The target was the ATP synthase epsilon chain from Actinomyces.

Target sequence: MALRIEVVSPAGHVWDGQASQVRVPLIDGEMGILPGRQSLLALVGDGRLHVEALDGRMVTIGVKGGFCSVDQDVITIAADEARREAPGGAHQGAEG

Starting nanobody, numbered sequentially along its chain: EVQLVESGGGLVQAGGSLRLSCVASGITLSNNLLAWYRQPPGNERDWVATIFSSDTVSADSVKGRFTVSRDNAKNTLYLQMNSLEPEDTATYYCWDKKNSIWGQGTLVTVSS

A model of the two together, with the target as the first chain:
């Protein structure tokens, strides 16, 4: 059983993949999504989207605003701003 | 060929109302996740409102003033805009998630 997640912004496609679970920063708190979730439509807050890929790797995407929909194990994150974060935080590095 | 065509934009005084339409061709809009976005002059495109099935959500800035709806028989998405403010001036776009397509936009200008 797997989730399919698509992350977009007005600037374009950000990331997509399959996942065993996803944690979404909503305006009123973090929501965890597992396969079999009933349909929903909710407001995305400012924070980090955490995606556990099927191979167990974690993908982190910073998001700000927008909406999240879930339907038949397909998750759409349409964020006002979205940026995939590199593992290990290279851009948060010693230089700056 | 899949297209979304917005219409209904124009010049309106503050406090007024407009209804925007987004007509789809080449696809059926029923059960699609559909959204309205707007791009104020010289600014980034901002999310306005979304409809999926019978559920809707709206950005806080338009909550209570704008209503998104869909007419499946006419294959049309609507945005009813009430109590318009000058800050609502923008080009309004409809977006269909399933096909990842945008319309060409319709300009709304709200004068004080």
């Amino acid at each position: 059983m797997a989730l399919r997640i698509e992350v977009v912004s007005p600037a374009g496609h950000v990331w997509d993949g399959q996942a065993s679970q996803v944690r979404v920063p909503l305006i009123d708190g973090e929501m965890g999504i597992l396969p079999g979730r009933q349909s929903l439509l909710a407001l995305v807050g400012d924070g980090r989207l955490h995606v556990e890929a099927l191979d167990g790797r974690m993908v982190t995407i910073g998001v700000k605003g927008g909406f999240c929909s879930v339907d038949q194990d397909v998750i759409t994150i349409a964020a006002d701003e979205a940026r995939r974060e590199a593992p290990g935080g290279a851009h948060q590095g010693a230089e700056g | 060929e899949v297209q979304l065509v917005e219409s209904g934009g124009g010049l309106v005084q503050a406090g007024g109302s407009l209804r925007l339409s987004c007509v789809a061709s080449g696809i059926t809009l029923s059960n699609n996740l559909l959204a309205w976005y707007r791009q104020p002059p010289g600014n980034e495109r901002d999310w306005v409102a979304t409809i999926f099935s019978s559920d809707t959500v709206s950005a806080d800035s338009v909550k209570g003033r704008f209503t998104v709806s869909r007419d499946n028989a006419k294959n049309t998405l609507y945005l009813q805009m009430n109590s318009l403010e000058p800050e609502d001036t923008a080009t309004y776009y409809c977006w269909d998630k399933k096909n990842s397509i945008w319309g060409q936009g319709t300009l709304v200008t709200v004068s004080s």

Every structure and every effect on binding here came from computation, not measurement.

## Candidate 1: Ser53Arg and Ser58Tyr

We began in the binder's CDR2 with Ser53Arg and Ser58Tyr. Ser53 had no consistent partner, and Ser58 only grazed target Leu43. Predicted binding placed the pair above the starting design, making this the parent for further mutations. Arg53 formed a salt bridge with target Asp71, and binder Val57 picked up target Ala42. Tyr58 remained peripheral, so the charge pairing was a plausible explanation, though neither mutation was tried alone.

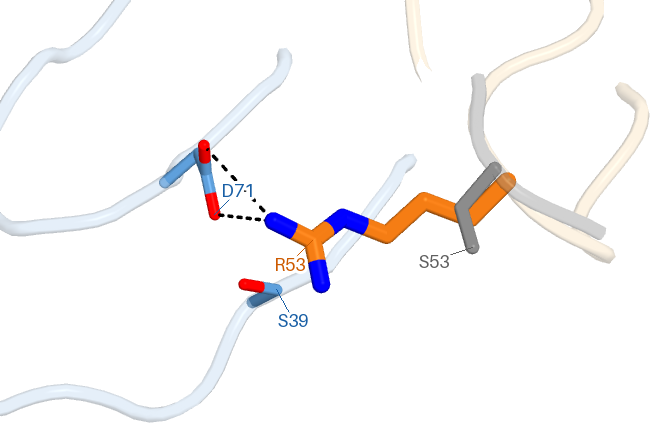
Ser53Arg beside target Ser39 and Asp71, with the old side chain gray, the new one orange and target residues blue. Here and below, any dashes link polar atoms that lie close in one sampled model; only those that persist from model to model count as bonds in the text.

## Candidate 2: Phe52Pro and Val57Tyr

Phe52Pro removed a ring resting against target Asp71, while Val57Tyr enlarged a residue touching target Leu41, Ala42 and Leu43. With both, the nanobody was expected to bind far less avidly. No reliable binding arrangement emerged. Proline may have distorted CDR2, or tyrosine may have been too bulky.

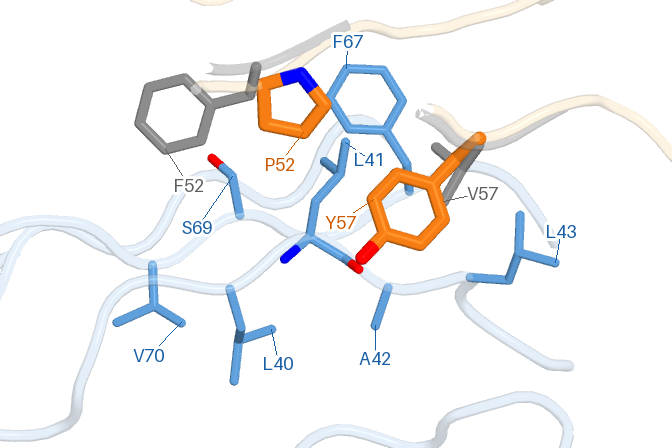
Phe52Pro and Val57Tyr overlaid on the parent's pose, near target Leu41, Leu43 and Phe67.

## Candidate 3: Arg53His and Asp55Leu

Arg53His replaced the salt-bridge partner of target Asp71, and Asp55Leu changed a neighbor of target Leu41. What this did to predicted binding was reduce it sharply. The complex was too uncertain to read, though losing the charge pair could have contributed.

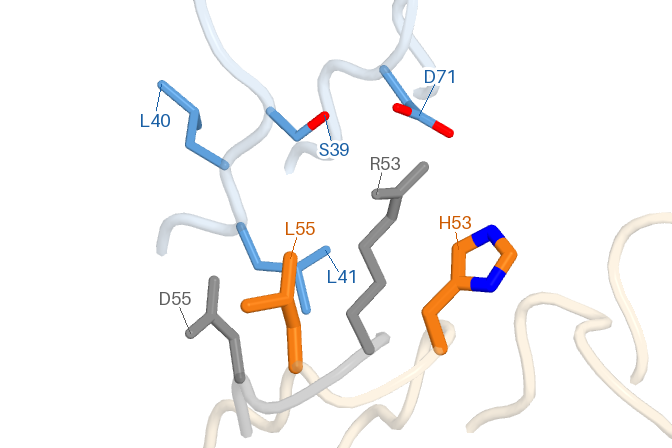
Arg53His and Asp55Leu near target Ser39, Leu40, Leu41 and Asp71.

## Candidate 4: Thr50Leu

Thr50Leu altered a CDR2 residue nestled against target Leu41 and Phe67. The prediction put it far below the parent, with no dependable placement on the target. Despite those hydrophobic neighbors, the space probably suited only a compact side chain.

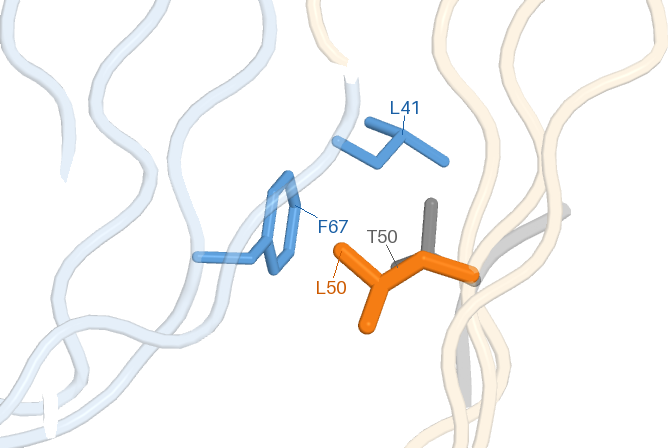
Thr50Leu beside target Leu41 and Phe67.

## Candidate 5: Ile51Pro and Thr56Phe

Ile51Pro and Thr56Phe changed two CDR2 residues that merely brushed target Leu41. With these, modelled binding was much weaker, and the nanobody found no convincing position. Proline, which restricts the backbone and lacks an amide hydrogen, may have disturbed the fold, although phenylalanine could also have been responsible.

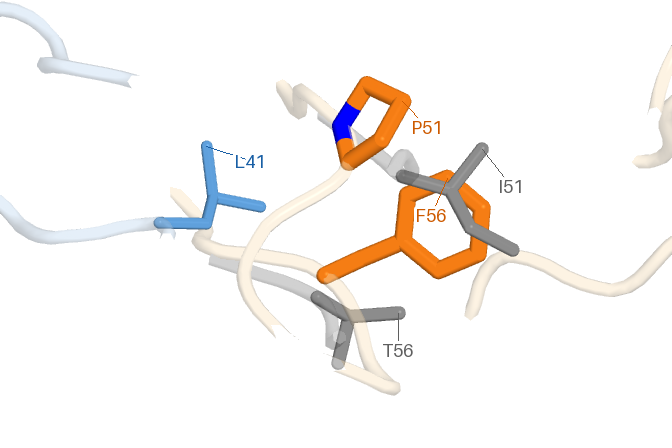
Ile51Pro and Thr56Phe overlaid on the parent's pose, near target Leu41.

## Candidate 6: Ile51Glu and Tyr58Asp

Ile51Glu and Tyr58Asp put acids where the parent lightly touched target Leu41 and Leu43, respectively. Their effect was to lower predicted affinity. Glu51 lost steady contact, while Asp58 still skimmed Leu43. Negative charge near these leucines was perhaps poorly accommodated.

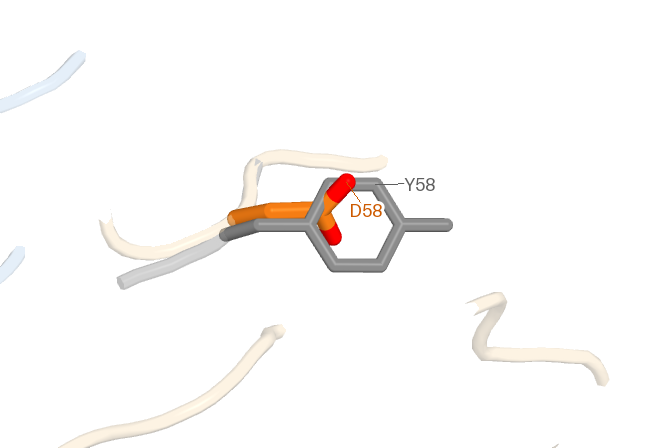
Tyr58Asp, with no target residue close enough to be drawn.

## Candidate 7: Phe52Tyr and Tyr58Phe

Phe52Tyr added a hydroxyl to the ring against target Asp71, and Tyr58Phe removed one from the ring grazing target Leu43. Computed binding ranked far below the parent's. Tyr52 gained a hydrogen bond to Asp71, but binder Asp55 lost target Leu41 and binder Val57 lost target Ala42. The new bond apparently could not repay the lost packing.

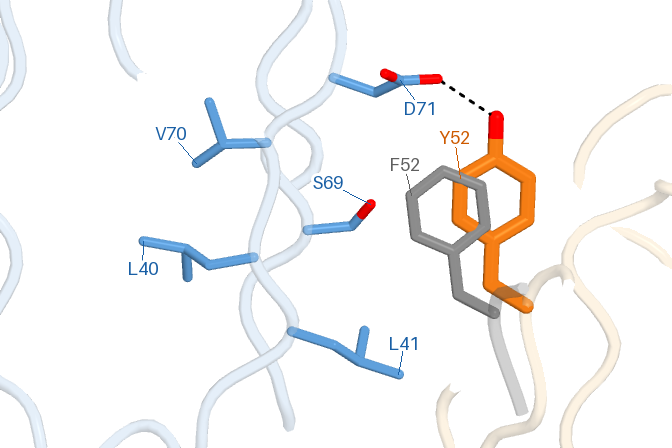
Phe52Tyr among target Leu40, Leu41, Ser69, Val70 and Asp71.

## Candidate 8: Asp55Phe and Lys97Arg

Asp55Phe changed a CDR2 contact with target Leu41. Lys97Arg changed a CDR3 residue that made a salt bridge with target Glu6 and leaned on Thr76. With both, the nanobody was predicted to bind much less tightly. No trustworthy complex was available to explain why, though both replacements demanded more room.

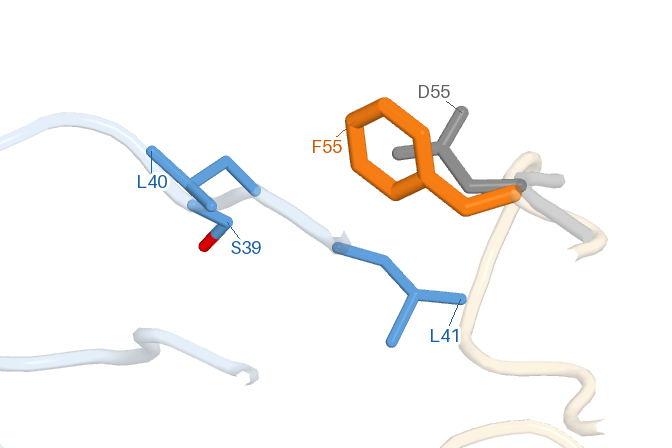
Asp55Phe overlaid on the parent's pose, near target Ser39, Leu40 and Leu41.

## Candidate 9: Thr50Met and Val57Phe

Thr50Met enlarged the residue against target Leu41 and Phe67, and Val57Phe the one against Leu41, Ala42 and Leu43. What they did was cut predicted binding severely, leaving the docking unresolved. As with Leu50 and Tyr57 earlier, crowding seemed likely.

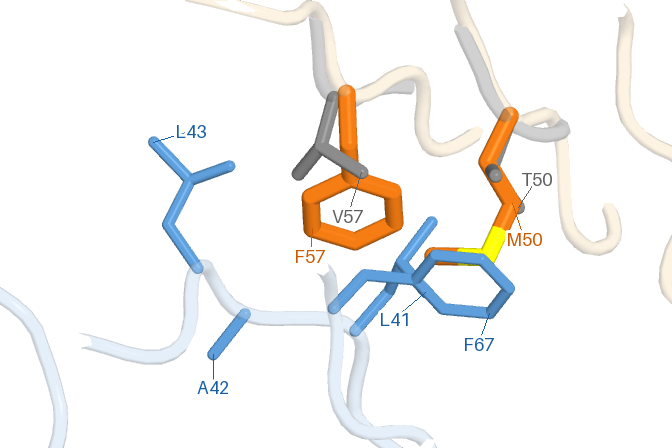
Thr50Met and Val57Phe overlaid on the parent's pose, near target Leu41, Ala42, Leu43 and Phe67.

## Candidate 10: Arg53Phe

Arg53Phe exchanged the arginine paired with target Asp71 for an aromatic ring. The prediction placed it above the parent, and it became the new parent. Phe53 lay against target Ser39 and Asp71. Binder Leu33 gained target Ser69 and Thr76, and binder Phe52 gained Ser69, although Val57 let go of target Ala42. Broader packing seemed to outweigh a salt bridge, whose partners must shed water to pair.

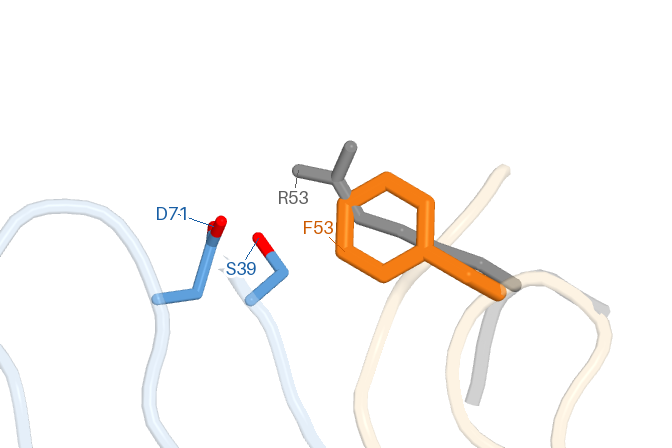
Arg53Phe beside target Ser39 and Asp71.

## Candidate 11: Phe52Leu and Phe53Gly

Phe52Leu and Phe53Gly removed both CDR2 rings. Phe52 had covered target Leu40, Leu41, Ser69, Val70 and Asp71, and Phe53 had met Ser39 and Asp71. With these mutations, the nanobody was expected to bind less avidly. Leu52 kept only Asp71 and Gly53 had no stable partner, suggesting that too little surface was buried.

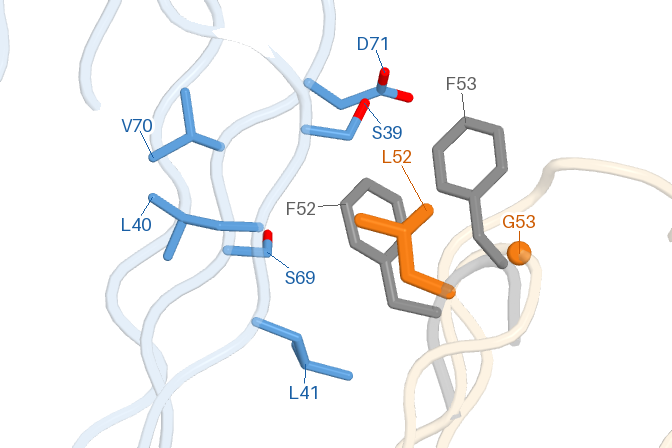
Phe52Leu and Phe53Gly near target Ser39, Leu41, Ser69 and Asp71.

## Candidate 12: Val57Asp

Val57Asp introduced a charge where valine touched target Leu41 and Leu43. Its effect on computed binding was a large loss, with no credible docking. Burying a carboxylate against two leucines was probably too costly.

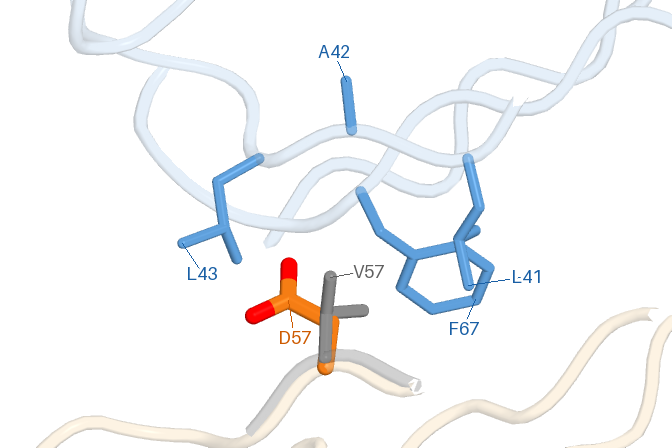
Val57Asp overlaid on the parent's pose, near target Leu41, Ala42, Leu43 and Phe67.

## Candidate 13: Ile51Thr

Ile51Thr made a marginal neighbor of target Leu41 smaller and more polar. Modelling placed it far below the parent. Thr51 still brushed Leu41, and binder Lys97 gained a hydrogen bond to target Thr76. However, binder Leu33 lost target Ser69 and Thr76, and binder Tyr37 lost target Pro10. Isoleucine may therefore have supported the binding face from within.

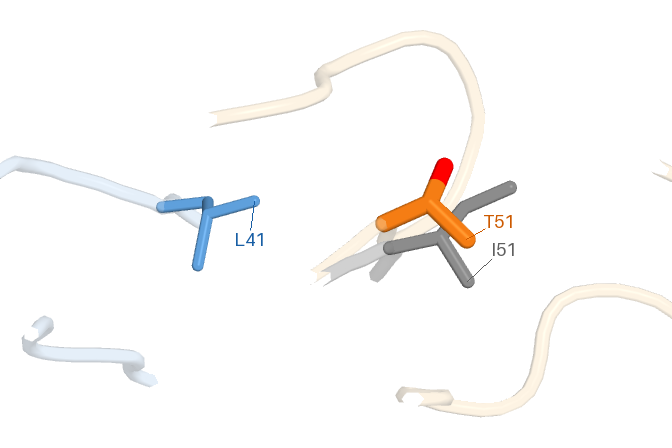
Ile51Thr near target Leu41.

## Candidate 14: Lys97Val

Lys97Val shortened and neutralized the CDR3 residue that touched target Thr76 and formed a salt bridge with Glu6. With valine, the nanobody was predicted to bind more avidly, and this became the parent. Val97 and framework Tyr37 both gained contact with target Phe67, while framework Trp102 reached target Pro10. A compact hydrophobic residue probably let these surfaces close together.

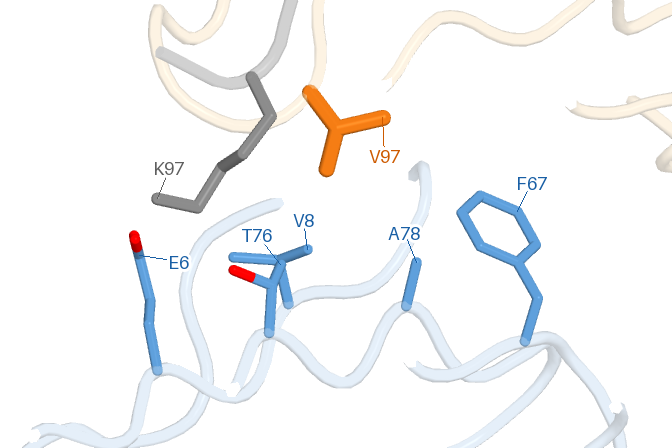
Lys97Val among target Glu6, Val8, Phe67, Thr76 and Ala78.

## Candidate 15: Leu33Gln and Trp95Tyr

Leu33Gln changed the CDR1 residue against target Phe67, Ser69 and Thr76, and Trp95Tyr the CDR3 ring against target Val8. What the pair did was greatly weaken predicted binding. Gln33 hydrogen-bonded to Ser69 but lost its other partners, Tyr95 scarcely reached Val8, and binder Tyr37 left Phe67. New contacts from binder Trp47 to target Gly66 and binder Val97 to target Thr76 apparently could not replace that hydrophobic coverage.

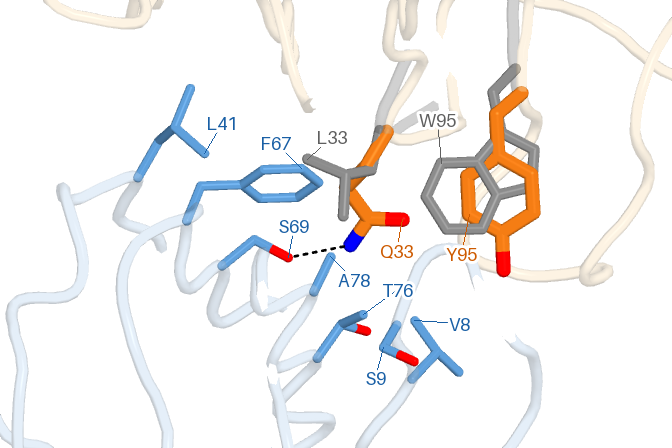
Leu33Gln and Trp95Tyr near target Val8, Phe67, Ser69 and Thr76.

## Candidate 16: Phe52His

Phe52His put a smaller, polar ring where phenylalanine spanned target Leu40, Leu41 and Ser69 through Asp71. The calculation ranked it below the parent. His52 hydrogen-bonded to Ser69 and stayed against Asp71, but lost both leucines and Val70. Those nonpolar contacts were likely worth more than the bond.

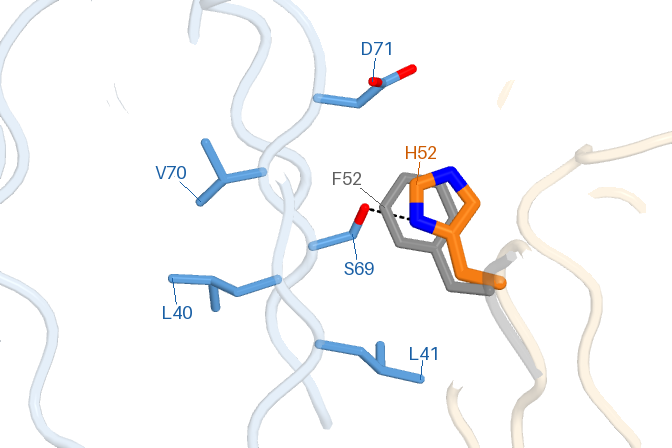
Phe52His among target Leu40, Leu41, Ser69, Val70 and Asp71.

## Candidate 17: Leu33Ala

Leu33Ala trimmed the side chain lying across target Phe67, Ser69 and Thr76. With alanine, expected affinity was far lower. Ala33 only grazed Phe67 and Ser69, and binder Tyr37 again lost Phe67. Together with the glutamine variant, this suggested a need for hydrophobic bulk here.

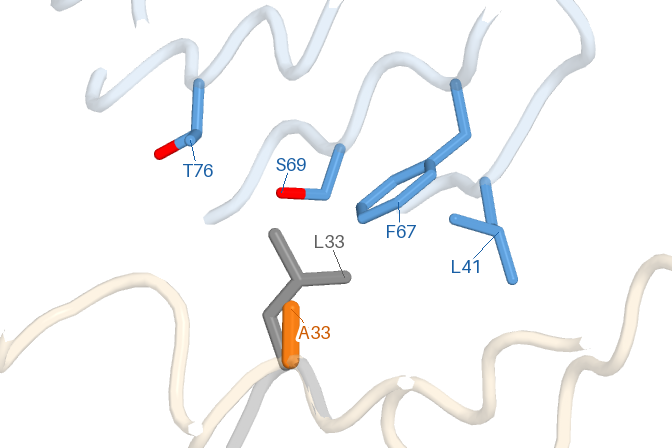
Leu33Ala near target Leu41, Phe67, Ser69 and Thr76.

## Candidate 18: Val57Ile

Val57Ile added one carbon to the residue against target Leu41 and Leu43. What it did to predicted binding was essentially nothing, so the parent kept valine. Ile57 held both leucines and also reached target Phe67. A modest hydrophobic extension seemed to fit without adding benefit.

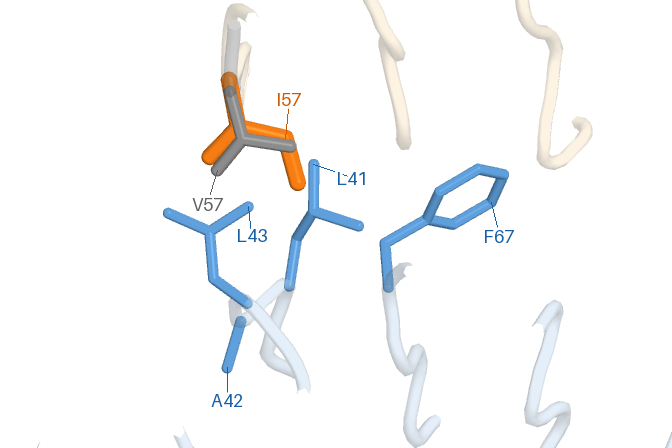
Val57Ile beside target Leu41, Ala42, Leu43 and Phe67.

## Candidate 19: Ile51Tyr

Ile51Tyr put a large ring where isoleucine just reached target Leu41. Predicted binding placed it far below the parent, and Tyr51 made no lasting target contact. That small contact change hardly explained the drop, but disturbed packing within the nanobody would fit every replacement tried here.

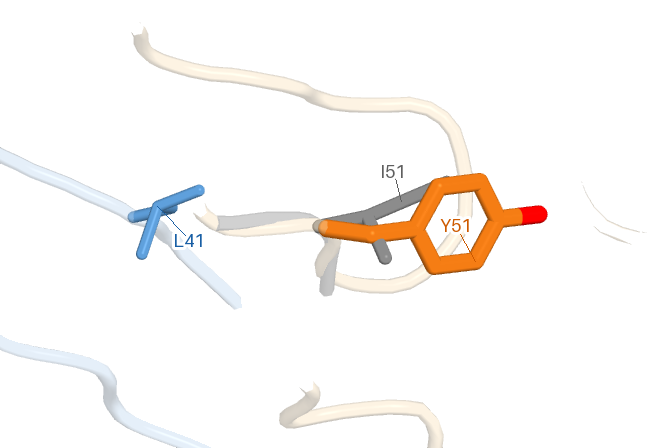
Ile51Tyr near target Leu41.

## The design and its lessons

The best design was candidate 14, carrying Ser53Phe, Ser58Tyr and Lys97Val relative to the start. Its predicted binding was far better than the starting nanobody's, and its interface was modelled with confidence.

Final sequence: EVQLVESGGGLVQAGGSLRLSCVASGITLSNNLLAWYRQPPGNERDWVATIFFSDTVYADSVKGRFTVSRDNAKNTLYLQMNSLEPEDTATYYCWDVKNSIWGQGTLVTVSS

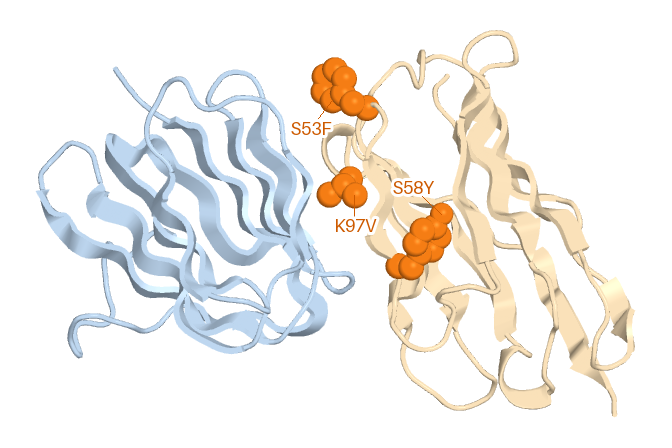
The final complex, with the target pale blue, the binder pale orange and side chains differing from the start as orange spheres.

The predictions favored close hydrophobic packing around target Phe67, supplied by binder Leu33, Ala35, Tyr37, Trp47, Thr50 and Val97. Position 33 did best with leucine's bulk, 50 with compact threonine, and 97 with nonpolar valine. Alongside, binder Trp95 covered target Val8, while Tyr37 and Trp102 met target Pro10.

In CDR2, they favored phenylalanine at 52 and 53, near target Asp71, and valine or isoleucine at 57, against target Leu41 and Leu43. They also favored keeping Ile51 despite its slight contact. The case for Asp55 and Tyr58 was less clear, since neither position was changed alone.

They argued against extra bulk at 50, charge at 57, polar rings at 52 and, from paired mutations only, aromatics at 57 and prolines in CDR2. On this surface, a salt bridge or hydrogen bond was not predicted to pay when it came at the expense of packing.